# A nanobody against a SKP1-like protein

The starting design was a nanobody (VHH) modelled on a SKP1-like protein from Petrosaviidae.

Target sequence: MSPEASKKLEPPKMVVLRAYGGAEFEVDVVVASQSGTIKNMIDDGWSVESGVPLPNVEGPVLAKMVEYWKRHVEGGGEEELKEWDKGFVEREKQDLLVITMAAHYLDSQPLFELCCQAVADTIKDMAVEDVREYFGIENDFTPEEERKMRVAHSWAFQ

Starting nanobody: EVQLVESGGGLVQPGGSLRLSCAASGRTSSIDHMGWFRQAPGQEREFVALINWDDGRPDYSDSAKGRFTISRDNAKNTVYLQMNSLKPEDTGVYFCAALRRRGPEKWYWGQGTQVTVSS

A model of the two together, with the target as the first chain:
């Protein structure tokens, strides 16, 4: 089997991602590799066929992240992507904190930064008690993660 | 840091049963999930079973469903895998794994225990 041996079989083209609750997403490896964490798991030899478990990412959230990854792998003009990203954040504003946490969790840096900026924009005129309510009940951000989001906000107030 | 120590592996005939144990020590309050993966020579590491440490909800691979049962004893920081109706294709090194509770997804691994199913 010389041609296959010579090429060493192309890397898997698809990976199964197994979300919390058992929802499975079959995704191009290139798309899934937008997550540094998932890419590292694949490179470390996790089985792409039996699935890469992501037990702290709910199915609906993972679906939204996959949509973002697909769009950014597809690419396009810089202005088209910026407009798409703006629309994404507007459509997903109800789940913005959860998507932010998942992006950090999966090391999806461009998505994380997009979401952090959107969160910063959301909270920039809130009183301290409203900010605590926004973060405290709905998410599990560490003090460091909250500080990063506040720092992103604060540079607009020099 | 979490350390994981597996036990219970061995040689068994097809159709037989084994019970694997994995004891966790160290910063065990940082455990979110525990479970089992396996790896046969020349193959990738394959998901077998996972259990949520807080509510005990299990999750199984297709190959494990109906034959394997994962359970936990939080007081002992121990996870178990009851393996029934074992087949030769279940042969491999079984690794205990623990998922940390906070920060980016990170798994801790045990050294593994050998399971061999053969006549």
């Amino acid at each position: 089997m010389s041609p296959e041996a010579s090429k060493k079989l192309e890397p898997p083209k698809m990976v199964v991602l197994r979300a919390y609750g058992g929802a499975e997403f079959e995704v191009d490896v290139v798309v899934a590799s937008q997550s540094g964490t998932i890419k590292n798991m694949i490179d470390d030899g996790w089985s792409v066929e039996s699935g890469v478990p992501l037990p702290n990412v709910e199915g609906p959230v993972l679906a939204k992240m996959v949509e973002y990854w697909k769009r950014h792998v597809e690419g396009g003009g810089e202005e088209e992507l910026k407009e798409w990203d703006k629309g994404f954040v507007e459509r997903e504003k109800q789940d913005l904190l959860v998507i932010t946490m998942a992006a950090h969790y999966l090391d999806s840096q461009p998505l994380f930064e997009l979401c952090c900026q959107a969160v910063a924009d959301t909270i920039k005129d809130m009183a301290v008690e409203d900010v605590r309510e926004y973060f405290g009940i709905e998410n599990d951000f560490t003090p460091e993660e909250e500080r990063k989001m506040r720092v992103a906000h604060s540079w607009a107030f020099q | 840091e979490v350390q994981l120590v597996e036990s219970g592996g061995g040689l068994v005939q097809p159709g037989g049963s084994l019970r694997l144990s994995c004891a966790a020590s160290g910063r065990t309050s940082s455990i979110d999930h525990m479970g089992w993966f396996r790896q046969a020579p020349g193959q990738e590491r394959e998901f077998v079973a996972l259990i949520n440490w807080d509510d005990g909800r299990p999750d199984y691979s297709d190959s494990a469903k109906g034959r394997f049962t994962i359970s936990r004893d939080n007081a002992k920081n121990t996870v178990y895998l009851q393996m029934n109706s074992l087949k030769p294709e279940d042969t491999g090194v079984y690794f205990c794994a623990a998922l940390r509770r906070r920060g980016p997804e990170k798994w801790y691994w045990g050294q593994g225990t050998q399971v061999t199913v053969s006549s």

All structures were computed, and every effect reported comes from scoring a predicted interface, not from measurement. Numbering runs sequentially along each chain, without an antibody scheme. Target residues are labelled as such; all others are the binder's.

Framework residues Phe37 and Trp109, with CDR3 Trp107, rested on target Trp46, while the Arg45 backbone paired with target Gly45 and Ser47. His33, Leu50 and Leu99 surrounded target Pro55. Asp32 hydrogen-bonded to target Asn56 and Arg57 to target Tyr20, and Asp59 formed a salt bridge with target Arg18.

## CDR3 and the neighbouring loops

In the first step, incorporating leucine in place of Trp53 and glutamine in place of Glu105 was predicted to boost affinity. Neither residue at CDR2 position 53 made steady contact. In CDR3, Gln105 kept the glutamate's hydrogen bonds to target Tyr105 and exchanged packing on target Met41 for Thr37. A neutral amide may be easier to bury there, although neither mutation was tested alone. This variant became the current lead.

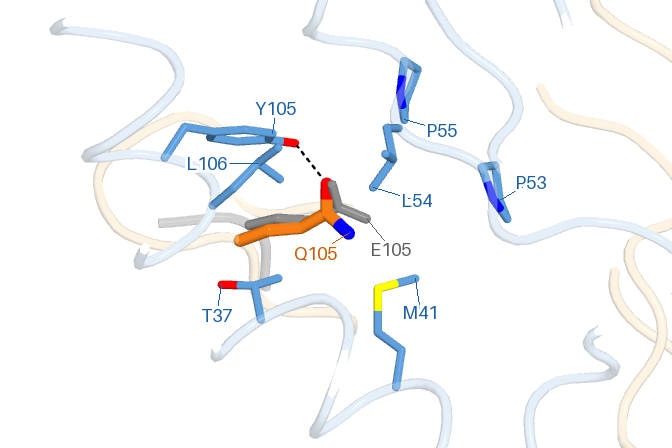
Glutamine in place of Glu105 near target Thr37, Met41 and Tyr105, with the old side chain gray, the new one orange and target residues blue. Dashes in these pictures mark polar contacts in a single prediction; a bond that most other predictions lack is treated as absent in the text.

The binder was next altered by glutamate in place of His33 and tyrosine in place of Trp107. Its predicted grip loosened greatly, and no reliable pose emerged. His33 in CDR1 had lain against target Pro55, and Trp107 against target Met41, Trp46 and Pro53. A charge and a smaller ring plausibly suited this nonpolar surface poorly.

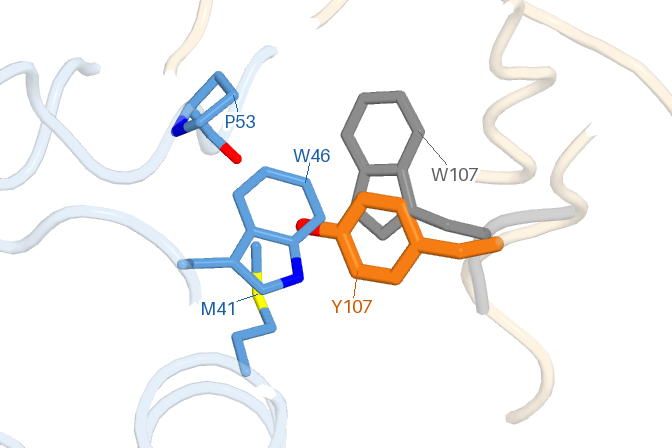
Tyrosine in place of Trp107, laid onto the earlier pose, with target Met41, Trp46 and Pro53.

Valine in place of Asp32, with phenylalanine in place of Leu99, pushed predicted binding downward. Valine could not keep the hydrogen bond to target Asn56, while Phe99 still packed on target Pro55. The binder shifted, gaining contacts elsewhere but breaking the backbone pairing of Arg45.

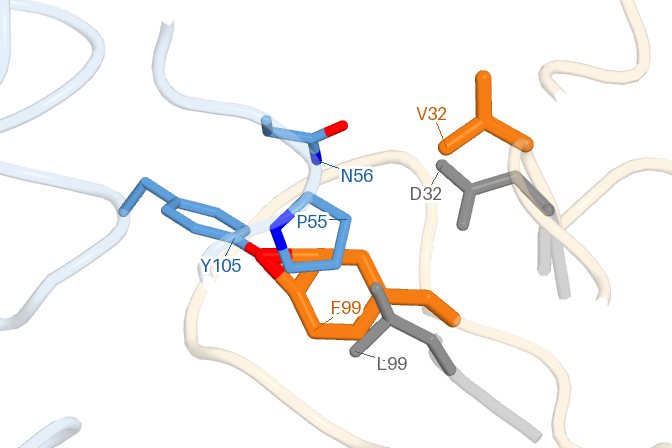
Phenylalanine in place of Leu99 and valine in place of Asp32, with target Pro55 and Asn56.

Incorporating tyrosine in place of Arg57, isoleucine in place of Gly103, valine in place of Gln105 and methionine in place of Trp107 sharply reduced predicted affinity. The complex could not be modelled with confidence. Removal of the amide bonded to target Tyr105, or of the broad tryptophan ring, may have contributed.

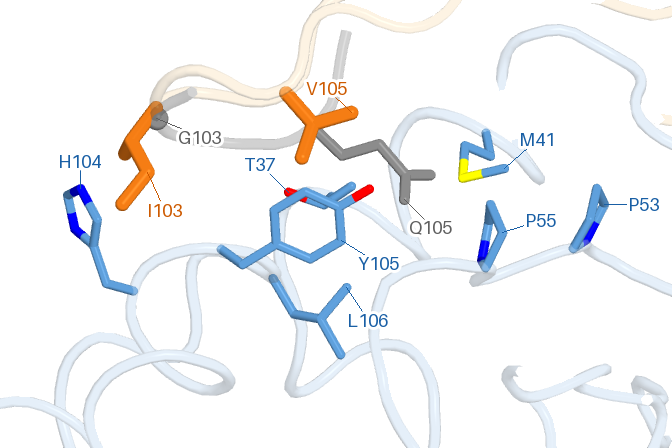
Valine in place of Gln105 and isoleucine in place of Gly103, laid onto the earlier pose, with target Thr37, His104 and Tyr105.

## CDR2 and the surface around target Arg18, Tyr20 and Pro55

The current lead then received histidine in place of Arg57, threonine in place of Asp59, serine in place of Leu99 and threonine in place of Arg102. Its modelled hold weakened severely, leaving the pose uncertain. The original side chains had engaged target Tyr20, Arg18 and Pro55, respectively, with Arg102 making no steady contact. No single loss could be blamed.

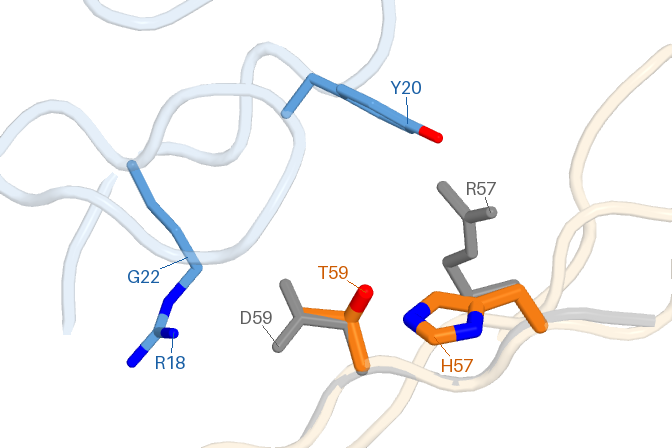
Histidine in place of Arg57 and threonine in place of Asp59, laid onto the earlier pose, with target Arg18 and Tyr20.

Glutamine in place of Asp32 and isoleucine in place of Arg57 together lowered expected binding. Hydrogen bonds to target Asn56 and Tyr20 gave way to glancing contacts. Glutamine can form such bonds, so its extra length may have misplaced the amide.

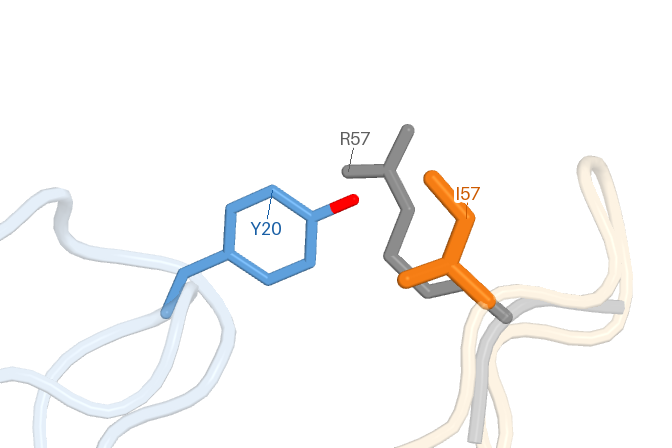
Isoleucine in place of Arg57, beside target Tyr20.

Introducing valine in place of Gly103 and phenylalanine in place of Trp107 reduced predicted affinity. Val103 packed on target His104 and Tyr105, which glycine had only brushed, and Gln105 gained a hydrogen bond to the backbone of target Pro53. Phe107, however, reached target Met41 and Trp46 but not Pro53. The smaller ring, or a stiffer CDR3, may have outweighed the gains.

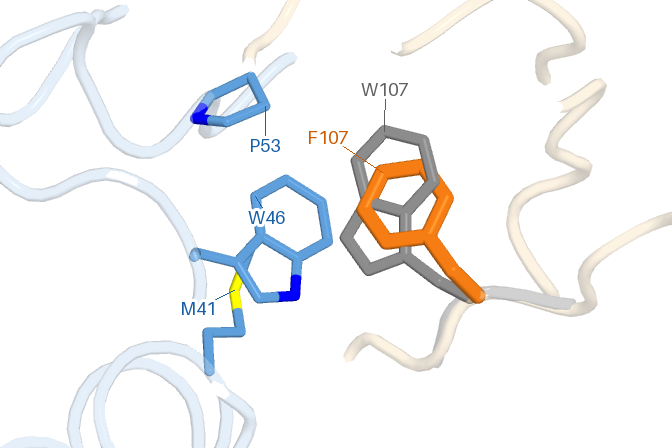
Phenylalanine in place of Trp107, with target Met41, Trp46 and Pro53.

With phenylalanine in place of Asp59 and glycine in place of Pro104, the computed grip loosened. Phe59 traded the salt bridge for packing on target Arg18, Pro53 and Pro55. Asp62 took over the pairing with that arginine but came close to the like-charged target Glu24, and Trp107 left target Pro53. Glycine may also have made CDR3 too flexible.

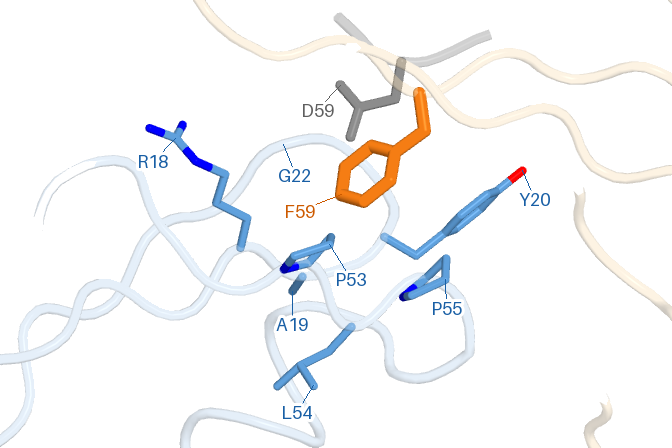
Phenylalanine in place of Asp59, with target Arg18, Pro53 and Pro55.

Valine in place of Arg57, combined with tryptophan in place of Pro104, moved predicted binding downward. Val57 lost touch with target Tyr20, whereas Trp104 lay more fully on target His104 than proline had. These contacts alone did not settle the cause.

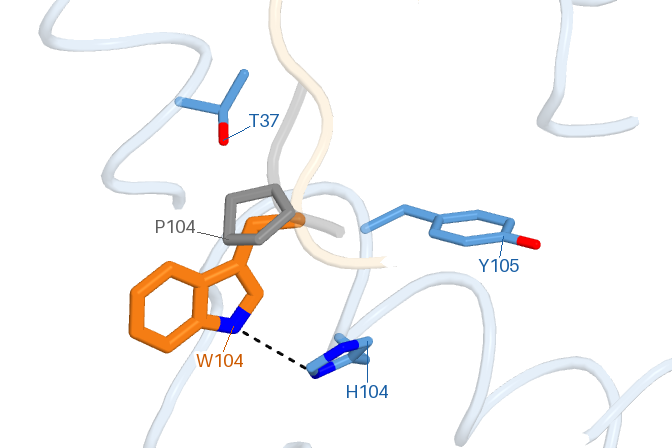
Tryptophan in place of Pro104, with target His104 and Tyr105.

Incorporating isoleucine in place of Leu50 and glycine in place of Leu99 was predicted to reduce affinity. Packing at CDR2 position 50 moved from target Pro53 to Pro55, which Gly99 no longer touched. Hydrogen bonds to target Asn56 and Tyr20 also disappeared, suggesting that reshaping this nonpolar cluster disturbed its neighbours.

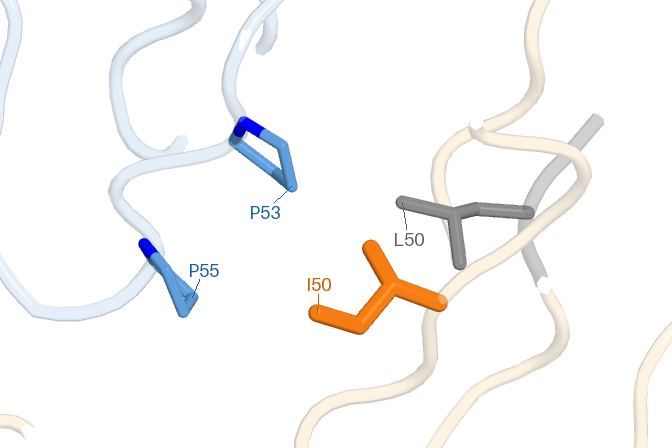
Isoleucine in place of Leu50, with target Pro53 and Pro55.

## The loops facing target Asn56 and Tyr105

The binder was altered by asparagine in place of Asp32 and serine in place of Arg57. Its predicted grip tightened. Asparagine, similar in size to aspartate but neutral, kept the hydrogen bond to target Asn56, while Ser57 gave up target Tyr20. Arg100 gained backbone hydrogen bonds to target Asn56 and Tyr105, perhaps offsetting the lost side-chain bond from Gln105 to that tyrosine. Both mutations were carried forward, so Arg57 was dispensable in this setting.

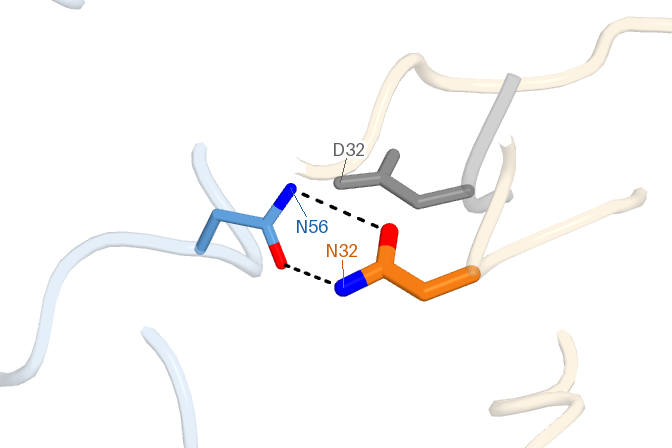
Asparagine in place of Asp32, beside target Asn56.

Isoleucine in place of Ser30, histidine in place of Asn52, valine in place of Leu99 and serine in place of Arg102 jointly pushed predicted binding upward. Position 30 stayed clear of the target, and Val99 only grazed it. Ser102 surrendered a salt bridge that Arg102 had by then formed with target Glu145. However, His52 and His33 now packed on target Tyr20, and His33 hydrogen-bonded to the backbone of target Pro55. This closer fit may explain the gain, and the variant became the current lead.

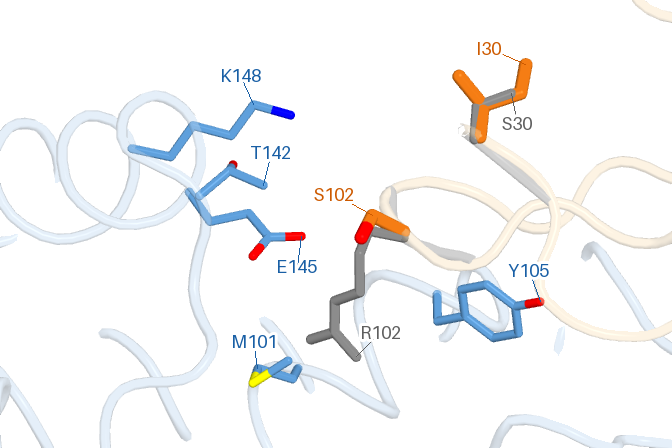
Serine in place of Arg102 and isoleucine in place of Ser30, with target Tyr105, Thr142 and Glu145.

Incorporating isoleucine in place of His52 and serine in place of Gln105 greatly reduced expected affinity. Ile52 still packed on target Tyr20 and added a backbone hydrogen bond. Ser105 kept its backbone pairing with target Tyr105 but no longer reached target Thr37, probably being too short. Arg45 also lost its bond to target Gly45.

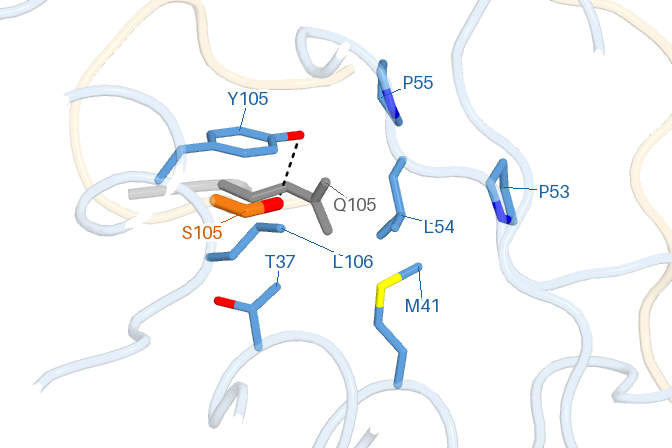
Serine in place of Gln105, with target Thr37 and Tyr105.

The current lead next received glycine in place of Ser102 and valine in place of Gly103. Its modelled hold loosened considerably. Position 102 remained marginal, and Val103 again packed on target His104 and Tyr105. Pro104 left target His104, however, and Arg100 lost its bond to target Tyr105, suggesting that the loop's shape depended on glycine at 103.

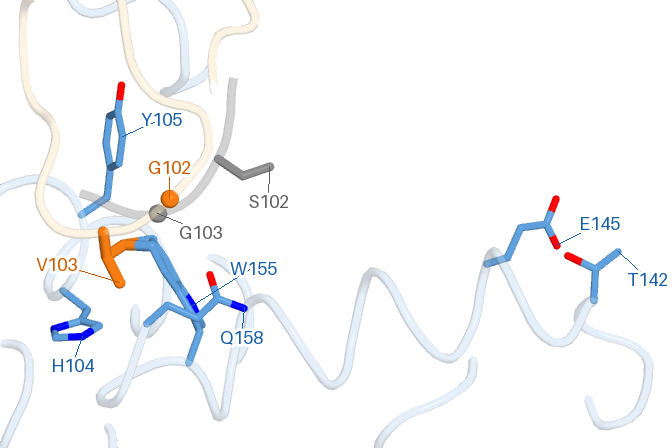
Valine in place of Gly103 and glycine in place of Ser102, with target His104 and Tyr105.

Leucine in place of Val99, with tyrosine in place of Arg100, drove predicted binding far downward. Leucine regained its packing on target Pro55, but Tyr100 lacked the backbone bonds to target Asn56 and Tyr105. His33 also lost its packing on target Tyr20 and its bond to target Pro55. Either mutation could have displaced the loops.

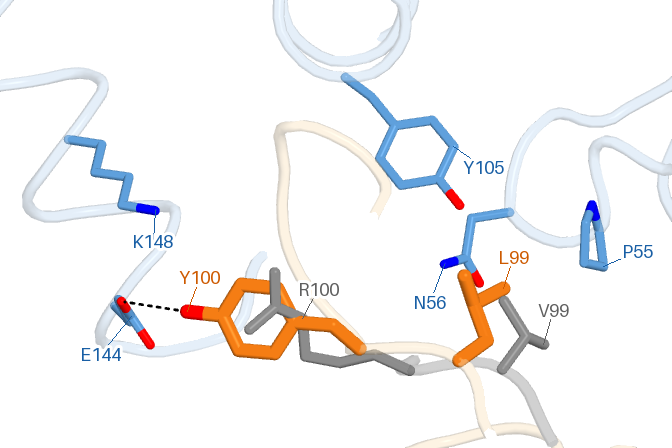
Leucine in place of Val99 and tyrosine in place of Arg100, with target Pro55, Asn56 and Tyr105.

Incorporating tyrosine in place of both Asn32 and His52, glutamine in place of Asp59 and phenylalanine in place of Gln105 cut predicted affinity steeply. No dependable pose was obtained. The large rings may have crowded the interface, and glutamine lacked the charge to pair with target Arg18.

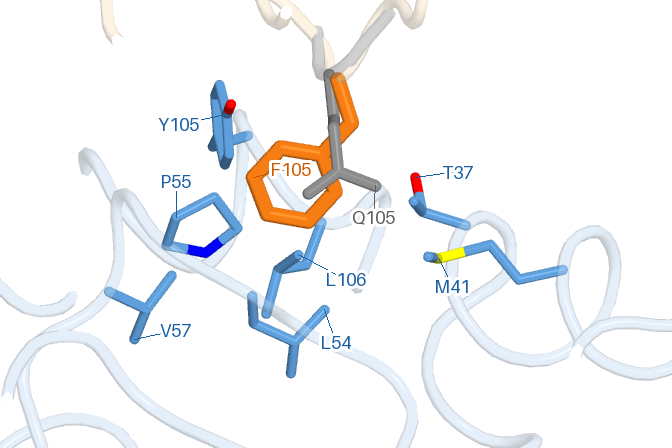
Phenylalanine in place of Gln105, laid onto the earlier pose, with target Thr37, Met41 and Tyr105.

## The interface as a whole

The best design came from the twelfth step and carried Ile30, Asn32, His52, Leu53, Ser57, Val99, Ser102 and Gln105. Its interface was modelled with confidence, and it was predicted to bind far better than the starting design.

Final nanobody: EVQLVESGGGLVQPGGSLRLSCAASGRTSIINHMGWFRQAPGQEREFVALIHLDDGSPDYSDSAKGRFTISRDNAKNTVYLQMNSLKPEDTGVYFCAAVRRSGPQKWYWGQGTQVTVSS

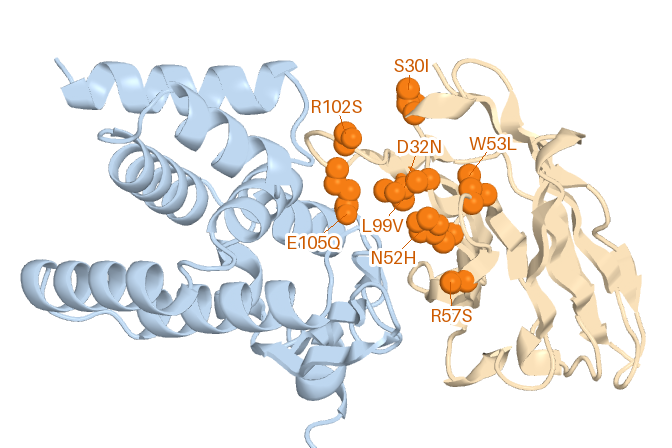
The final complex, with the target pale blue, the binder pale orange and side chains differing from the start as orange spheres.

Because mutations always came in groups, individual preferences remain inferences. The predictions favored a nonpolar core of Phe37, Leu50, Trp107 and Trp109 over target Met41, Trp46, Pro53 and Pro55, bordered by the backbone pairing of Arg45. Around it, they favored a short hydrogen-bonding side chain at 32 for target Asn56, histidines at 33 and 52 against target Tyr20, and aspartate at 59 for target Arg18. In CDR3, they favored glutamine at 105, spanning target Thr37 and Tyr105, and an Arg100–Gly103–Pro104 arrangement that allowed backbone bonds to target Asn56 and Tyr105.

The arginines at 57 and 102 could be given up for serine. The predictions disfavored variants that shrank Trp107, removed the charge at 59, or placed branched or aromatic side chains at 103 or 104, even when these added packing.